Engineer: The target is a cold shock domain-containing protein from Nocardia, possibly just one domain of it.

Target sequence: MTPSESAAPGIDRSDWRRGRVFWFDSEKGFGYIKPDDGTEQVFVEYRCIETDGYRTLHAGQPVTFVSMARPRGHEAVTVRPAAGQPEPGVGAEPA

Starting minibinder, 92 residues: SEKIKKLFELAEEFLDVVEKIEYIGKNGEKGYDYDELRRELFWAAGKLIAFILEFFAENGDKKLKDKLMKIVNELLDIGLEYLEEWRKKVSQ

Predicted complex (target, then binder):
Amino acid sequence: MTPSESAAPGIDRSDWRRGRVFWFDSEKGFGYIKPDDGTEQVFVEYRCIETDGYRTLHAGQPVTFVSMARPRGHEAVTVRPAAGQPEPGVGAEPA
Amino acid sequence: SEKIKKLFELAEEFLDVVEKIEYIGKNGEKGYDYDELRRELFWAAGKLIAFILEFFAENGDKKLKDKLMKIVNELLDIGLEYLEEWRKKVSQ
Repeated sequence: MTPSESAAPGIDRSDWRRGRVFWFDSEKGFGYIKPDDGTEQVFVEYRCIETDGYRTLHAGQPVTFVSMARPRGHEAVTVRPAAGQPEPGVGAEPA
Repeated sequence: SEKIKKLFELAEEFLDVVEKIEYIGKNGEKGYDYDELRRELFWAAGKLIAFILEFFAENGDKKLKDKLMKIVNELLDIGLEYLEEWRKKVSQ
């Protein structure tokens, strides 16, 4: 059977949240995600980014993620690029 | 001014981490983990960077924002240099 423990302790499917990358330093491999619900920003490291290519993110990029609370703040456990709307700052303003 | 007070608070936290890593690196202190120190540095830098970007997002002084960001990045590079020197000294 496939790894049923891939939904391991501490990560719940109901914990997947939507957000956008606030900034990311691709050379150092870290940055912050701004959750769509306006809660505290979430620290992210490159090794938590699940993508086929370079593990990097771009400012404004939509993502889904799971986070954990740490003494210093919230940290992403896993982050995935999200399908859907392009970055909000791209002049595509609804009338 | 509560936002400015928070900015200085985060800057102090970041500088404290850089000074800690400088001390560890200069003295070759043992009992530390490279990945944990690197993450601590990135946490502190990242919180400060995120706050600077949000604080100056609208109607902020762009020149001051850019200057602060440059300073933070240079200090971050310095901290990483001390951390790498430390790793070489504790060769294992």

What is the site like?

Analyst: It is mostly a face of beta strands, where the target's aromatic F22, W23, F30, Y32 and F43 lie among charged residues such as K28, K34, E45, R72 and E75. The binder meets it with helices 2 and 3. Every structure and outcome here is computed, and none is measured.

Engineer: What does W43R do in the binder's helix 2?

Analyst: It scores about level with the starting design, which remains the running best. The tryptophan lies against the target's F43, R70 and the stretch from R72 to E75. Arginine keeps only F43 and E75 but forms a salt bridge with the latter, which may offset the lost packing.

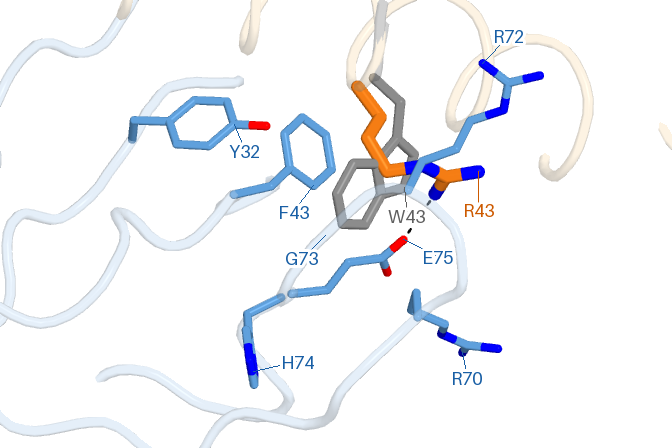
Binder mutation W43R, with the old side chain in gray, the new in orange and target residues, including F43, R72 and E75, in blue. Only one of the repeated predictions is pictured each time, with dashes for its possible hydrogen bonds; the text goes by what most predictions agree on, which may be fewer bonds.

Engineer: And its neighbour, with F42I?

Analyst: That is predicted to be harmless, with no gain to carry forward. Both side chains rest on the target's F30 and F43, while isoleucine trades contact with K28 for E45. An aromatic ring seems dispensable here.

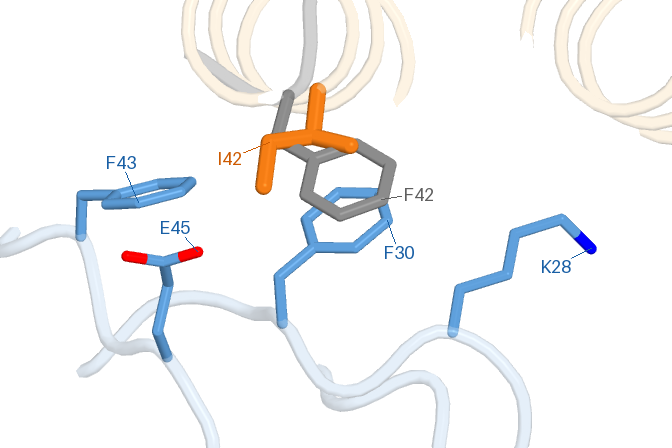
Binder mutation F42I beside the target's K28, F30, F43 and E45.

Engineer: What about E54Q in helix 2 with L76M in helix 3?

Analyst: The pair scores alongside the running best and is not kept. Glutamine loses the glutamate's salt bridge to the target's K34 and hydrogen bond to Q41, and only grazes F22 and K34. Methionine covers the target's K28 and F30 as leucine does. The contacts don't explain why those losses cost so little.

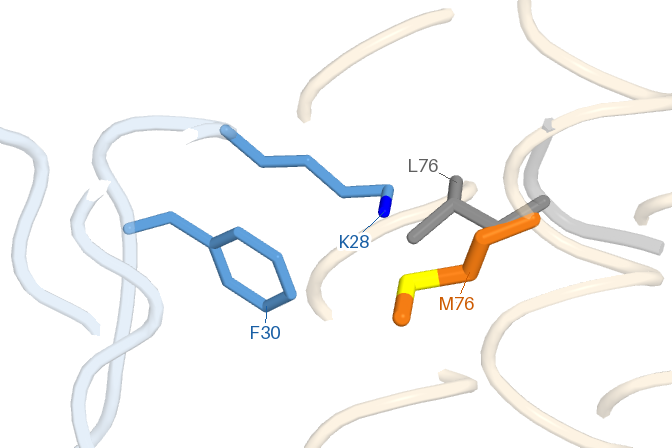
Binder mutation L76M with the target's K28 and F30.

Engineer: How does L76T fare?

Analyst: Predicted binding is essentially unchanged, so leucine stays. The smaller threonine reaches the target's K28 but not F30, and the binder's W43 loses touch with the target's H74. A new hydrogen bond from the binder's N73 to the target's K28 may compensate.

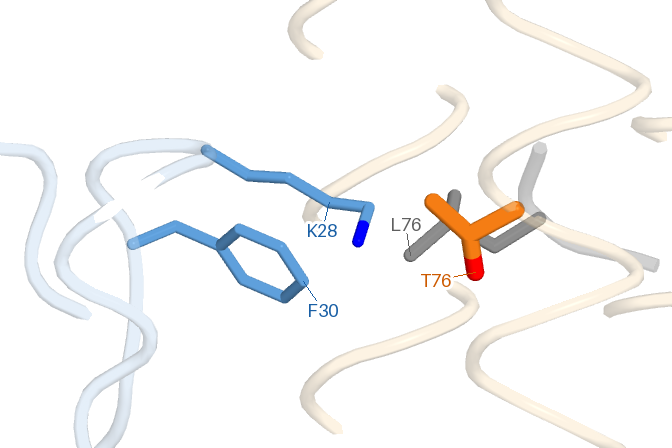
Binder mutation L76T next to the target's K28 and F30.

Engineer: And L76W?

Analyst: It is predicted to weaken binding. Leucine fits against the target's K28 and F30, whereas this variant cannot be placed reliably on the target. Since methionine and threonine are tolerated, tryptophan may simply be too bulky.

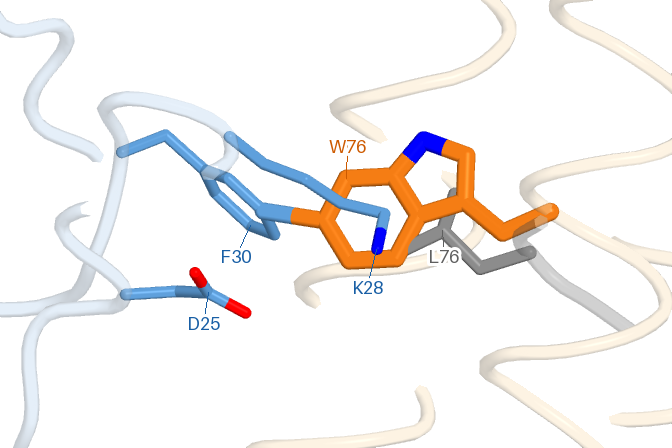
Binder mutation L76W with the target's D25, K28 and F30.

Engineer: Back in helix 2, what happens with F42R?

Analyst: The variant scores below the running best. Arginine still touches the target's F30 and F43, and even adds a salt bridge to E45 and a hydrogen bond to the K28 backbone. Given that isoleucine is accepted, burying a charge against those rings probably costs more than the new bonds repay.

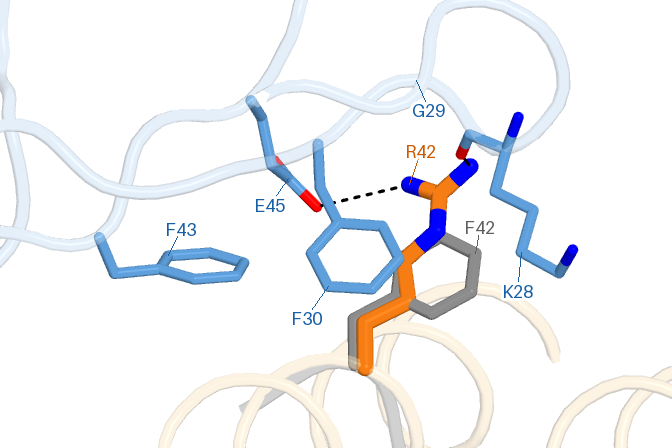
Binder mutation F42R among the target's K28, F30, F43 and E45.

Engineer: What about R38W with E54K, both in helix 2?

Analyst: Together they are predicted to be harmful. Either residue at binder position 38 merely brushes the target's K28. Lysine at 54 gives up the bonds to the target's K34 and Q41 and scarcely reaches F22. Glutamine loses those bonds without penalty, so a positive charge near K34 may be the trouble, though R38W could also contribute.

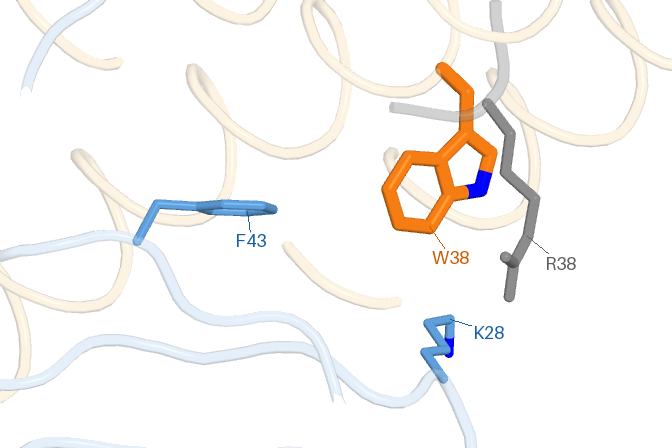
Binder mutation R38W with the target's K28 and F43.

Engineer: And W43M combined with L76I?

Analyst: This variant roughly ties with the running best and is not adopted. Of the tryptophan's broad footprint on the target, methionine retains F43 and R72, while isoleucine holds K28 and lets go of F30. The missing contacts appear not to be essential.

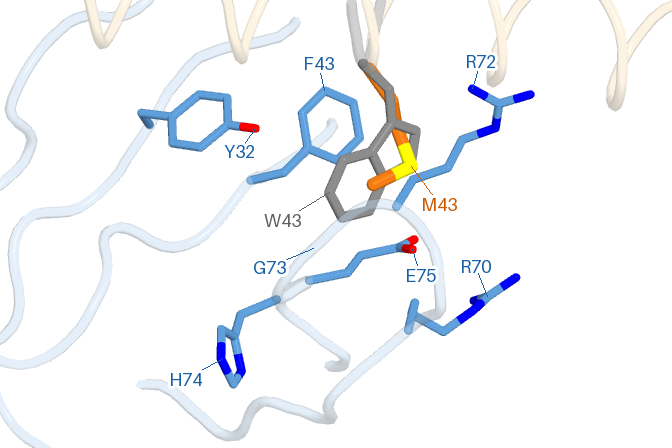
Binder mutation W43M near the target's Y32, F43, R70 and R72 through E75.

Engineer: How about W43F with G46S, a turn further along helix 2?

Analyst: They are predicted to be harmless, but no improvement. Phenylalanine keeps the tryptophan's target contacts except R70 and H74. Glycine only skims the target's W23, F30 and Y32, whereas serine settles against its F30 and F43. A loss and a gain may cancel, or neither may matter much.

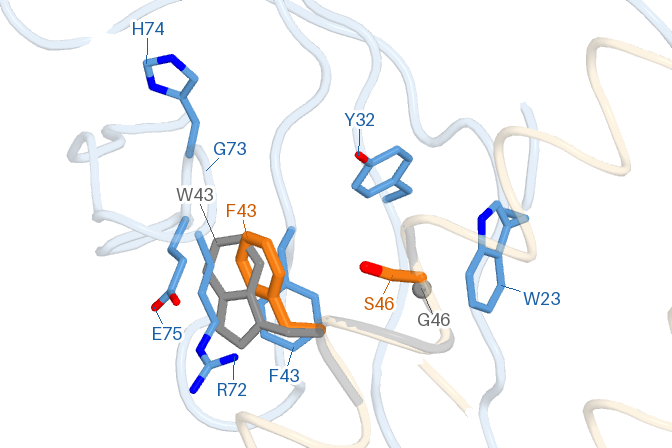
Binder mutations W43F and G46S with target residues including W23, Y32, F43 and R72.

Engineer: What do L53W in helix 2 and L76E in helix 3 do?

Analyst: They are predicted to weaken binding, and no dependable bound arrangement emerges. The binder's L53 normally sits on the target's F22 and W23, and its L76 on the target's K28 and F30. Extra bulk at 53 or a charge at 76 could spoil that packing, but their effects cannot be separated.

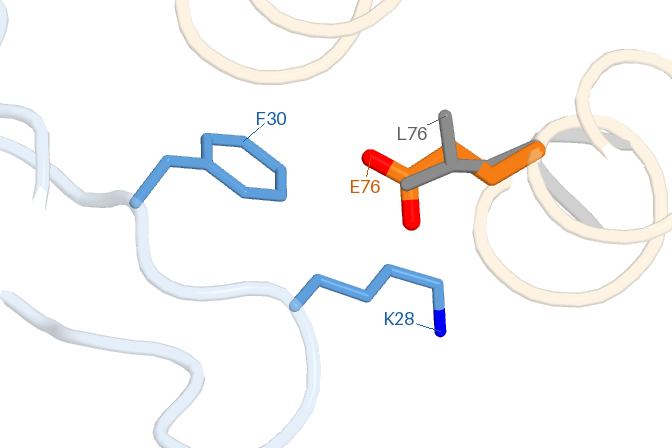
Binder mutation L76E, with the variant overlaid on the earlier design's pose, beside the target's K28 and F30.

Engineer: And A50S in helix 2?

Analyst: It scores far above the starting design and becomes the running best. Serine preserves alanine's contact with the target's F22 and adds hydrogen bonds to W23 and Q41. The likely reason for the gain is that its hydroxyl satisfies polar groups beside the aromatic patch while taking up little extra room.

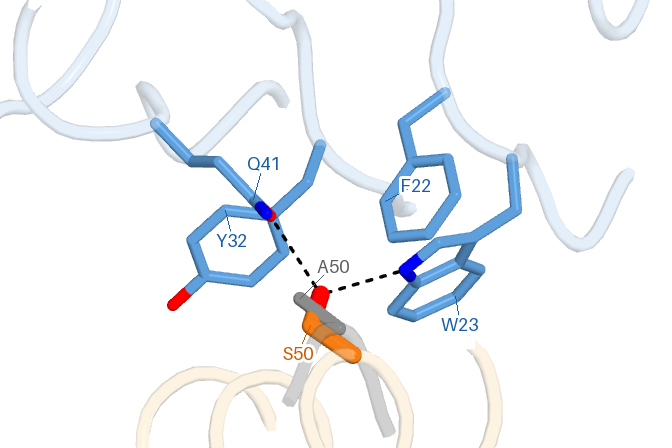
Binder mutation A50S among the target's F22, W23, Y32 and Q41.

Engineer: With S50 in place, what does E29D do?

Analyst: It leaves predicted binding about the same and is dropped. This position lies in a binder loop, where neither acidic residue makes lasting contact with the target.

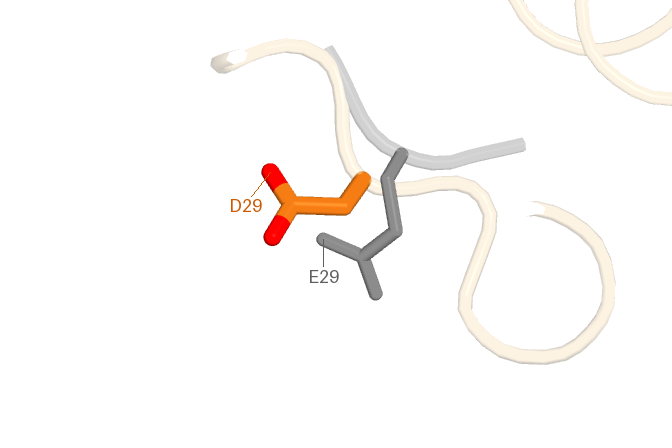
Binder mutation E29D, with no target residue near enough to draw.

Engineer: What about W43M with F56G, both in helix 2?

Analyst: The pair is predicted to strengthen binding, and both join A50S in the running best. In the S50 design, the binder's W43 rests only on the target's R72. Methionine reaches the target's F43 and G73 as well, and there is a backbone hydrogen bond to Y32. The binder's R38 and K47 also gain hydrogen bonds to the target backbone at K28 and R72, respectively.

A flexible methionine may let the helix seat better in this setting, although W43M with L76I brings no gain in the starting design. Binder position 56 has no consistent target contact before or after, but it could act indirectly, so neither mutation gets sole credit.

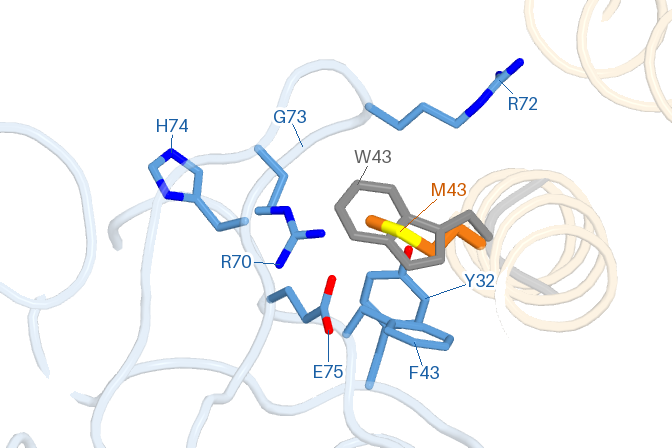
Binder mutation W43M with target residues including Y32, F43, R72 and G73.

Engineer: And L64A with K88R in helix 3?

Analyst: The variant scores on a par with the running best, which stands. Neither position engages the target steadily, with the old side chains or the new.

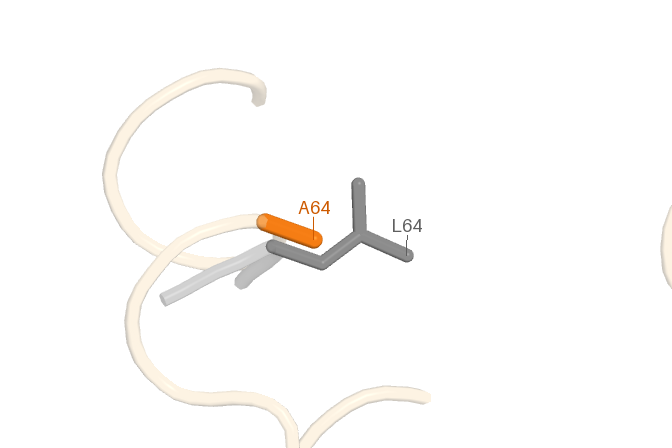
Binder mutation L64A, with no target residue within drawing range.

Engineer: What does L76I do by itself?

Analyst: It is predicted to be harmless, though it is not retained. Isoleucine again touches the target's K28 without F30, and the binder's R38 loses its hydrogen bond to the K28 backbone. Neither lost contact seems critical.

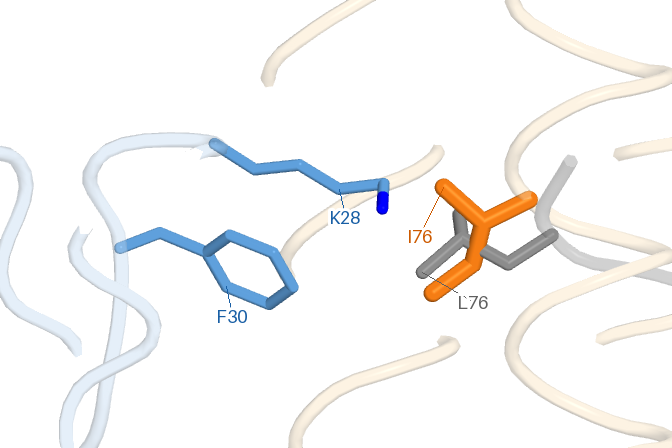
Binder mutation L76I beside the target's K28 and F30.

Engineer: How does R38K fare in helix 2?

Analyst: Predicted binding hardly moves, so arginine stays. Lysine makes no persistent target contact, giving up the hydrogen bond to the target's K28 backbone but also avoiding the like charge of its R47. Those effects may balance.

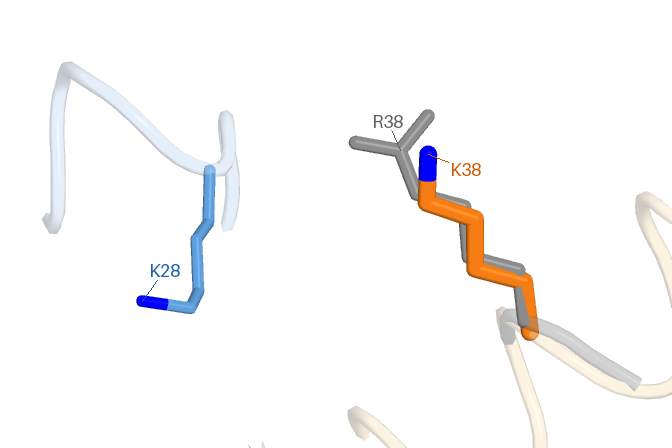
Binder mutation R38K with the target's K28.

Engineer: And F8I in helix 1?

Analyst: It scores about even with the running best and is left out. Neither side chain has a stable contact with the target. The bond from the binder's R38 to the target's K28 backbone disappears again, at no evident cost.

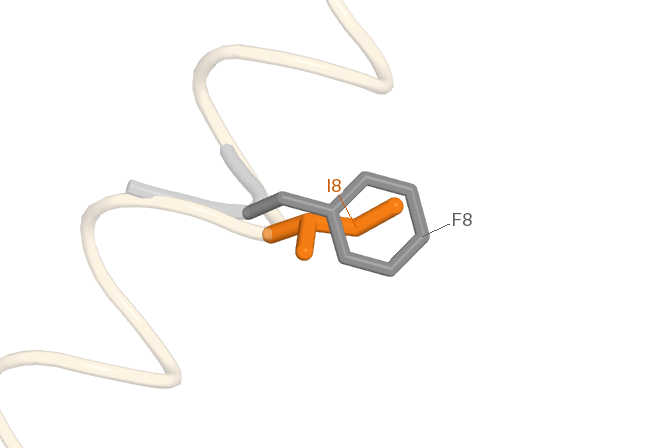
Binder mutation F8I, with no target residue close enough to show.

Engineer: Which design is best overall?

Analyst: The one carrying W43M, A50S and F56G. It scores far above the start, and its interface is predicted with confidence.

Its sequence: SEKIKKLFELAEEFLDVVEKIEYIGKNGEKGYDYDELRRELFMAAGKLISFILEFGAENGDKKLKDKLMKIVNELLDIGLEYLEEWRKKVSQ

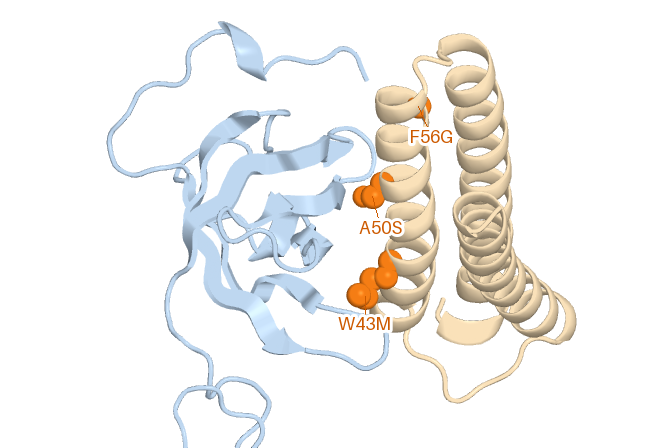
The whole final complex, with the target in pale blue, the binder in pale orange and side chains that differ from the start as orange spheres.

Engineer: So what does this target want from a binder?

Analyst: The predictions favor a helix that lays hydrophobic side chains across the aromatic face. The binder's F42 covers the target's F30 and F43, with isoleucine an acceptable substitute, and the binder's I49 and L53 cover the patch formed by the target's F22 and W23. The clearest gain is a small hydrogen-bonding residue, serine, at binder position 50, reaching the target's W23 and Q41. Binder position 43 accepts varied side chains, with methionine favored in the company of S50 and G56. In helix 3, position 76 suits a small or medium uncharged residue against the target's K28.

Around this core, the binder's D35, R39, E40, E54 and D77 form modelled salt bridges with the target's R47, E45 and E75 together, R72, K34 and K28, respectively, though the one from E54 appears expendable. The predictions argue against arginine at binder position 42, tryptophan at 76, and the pairs R38W with E54K and L53W with L76E.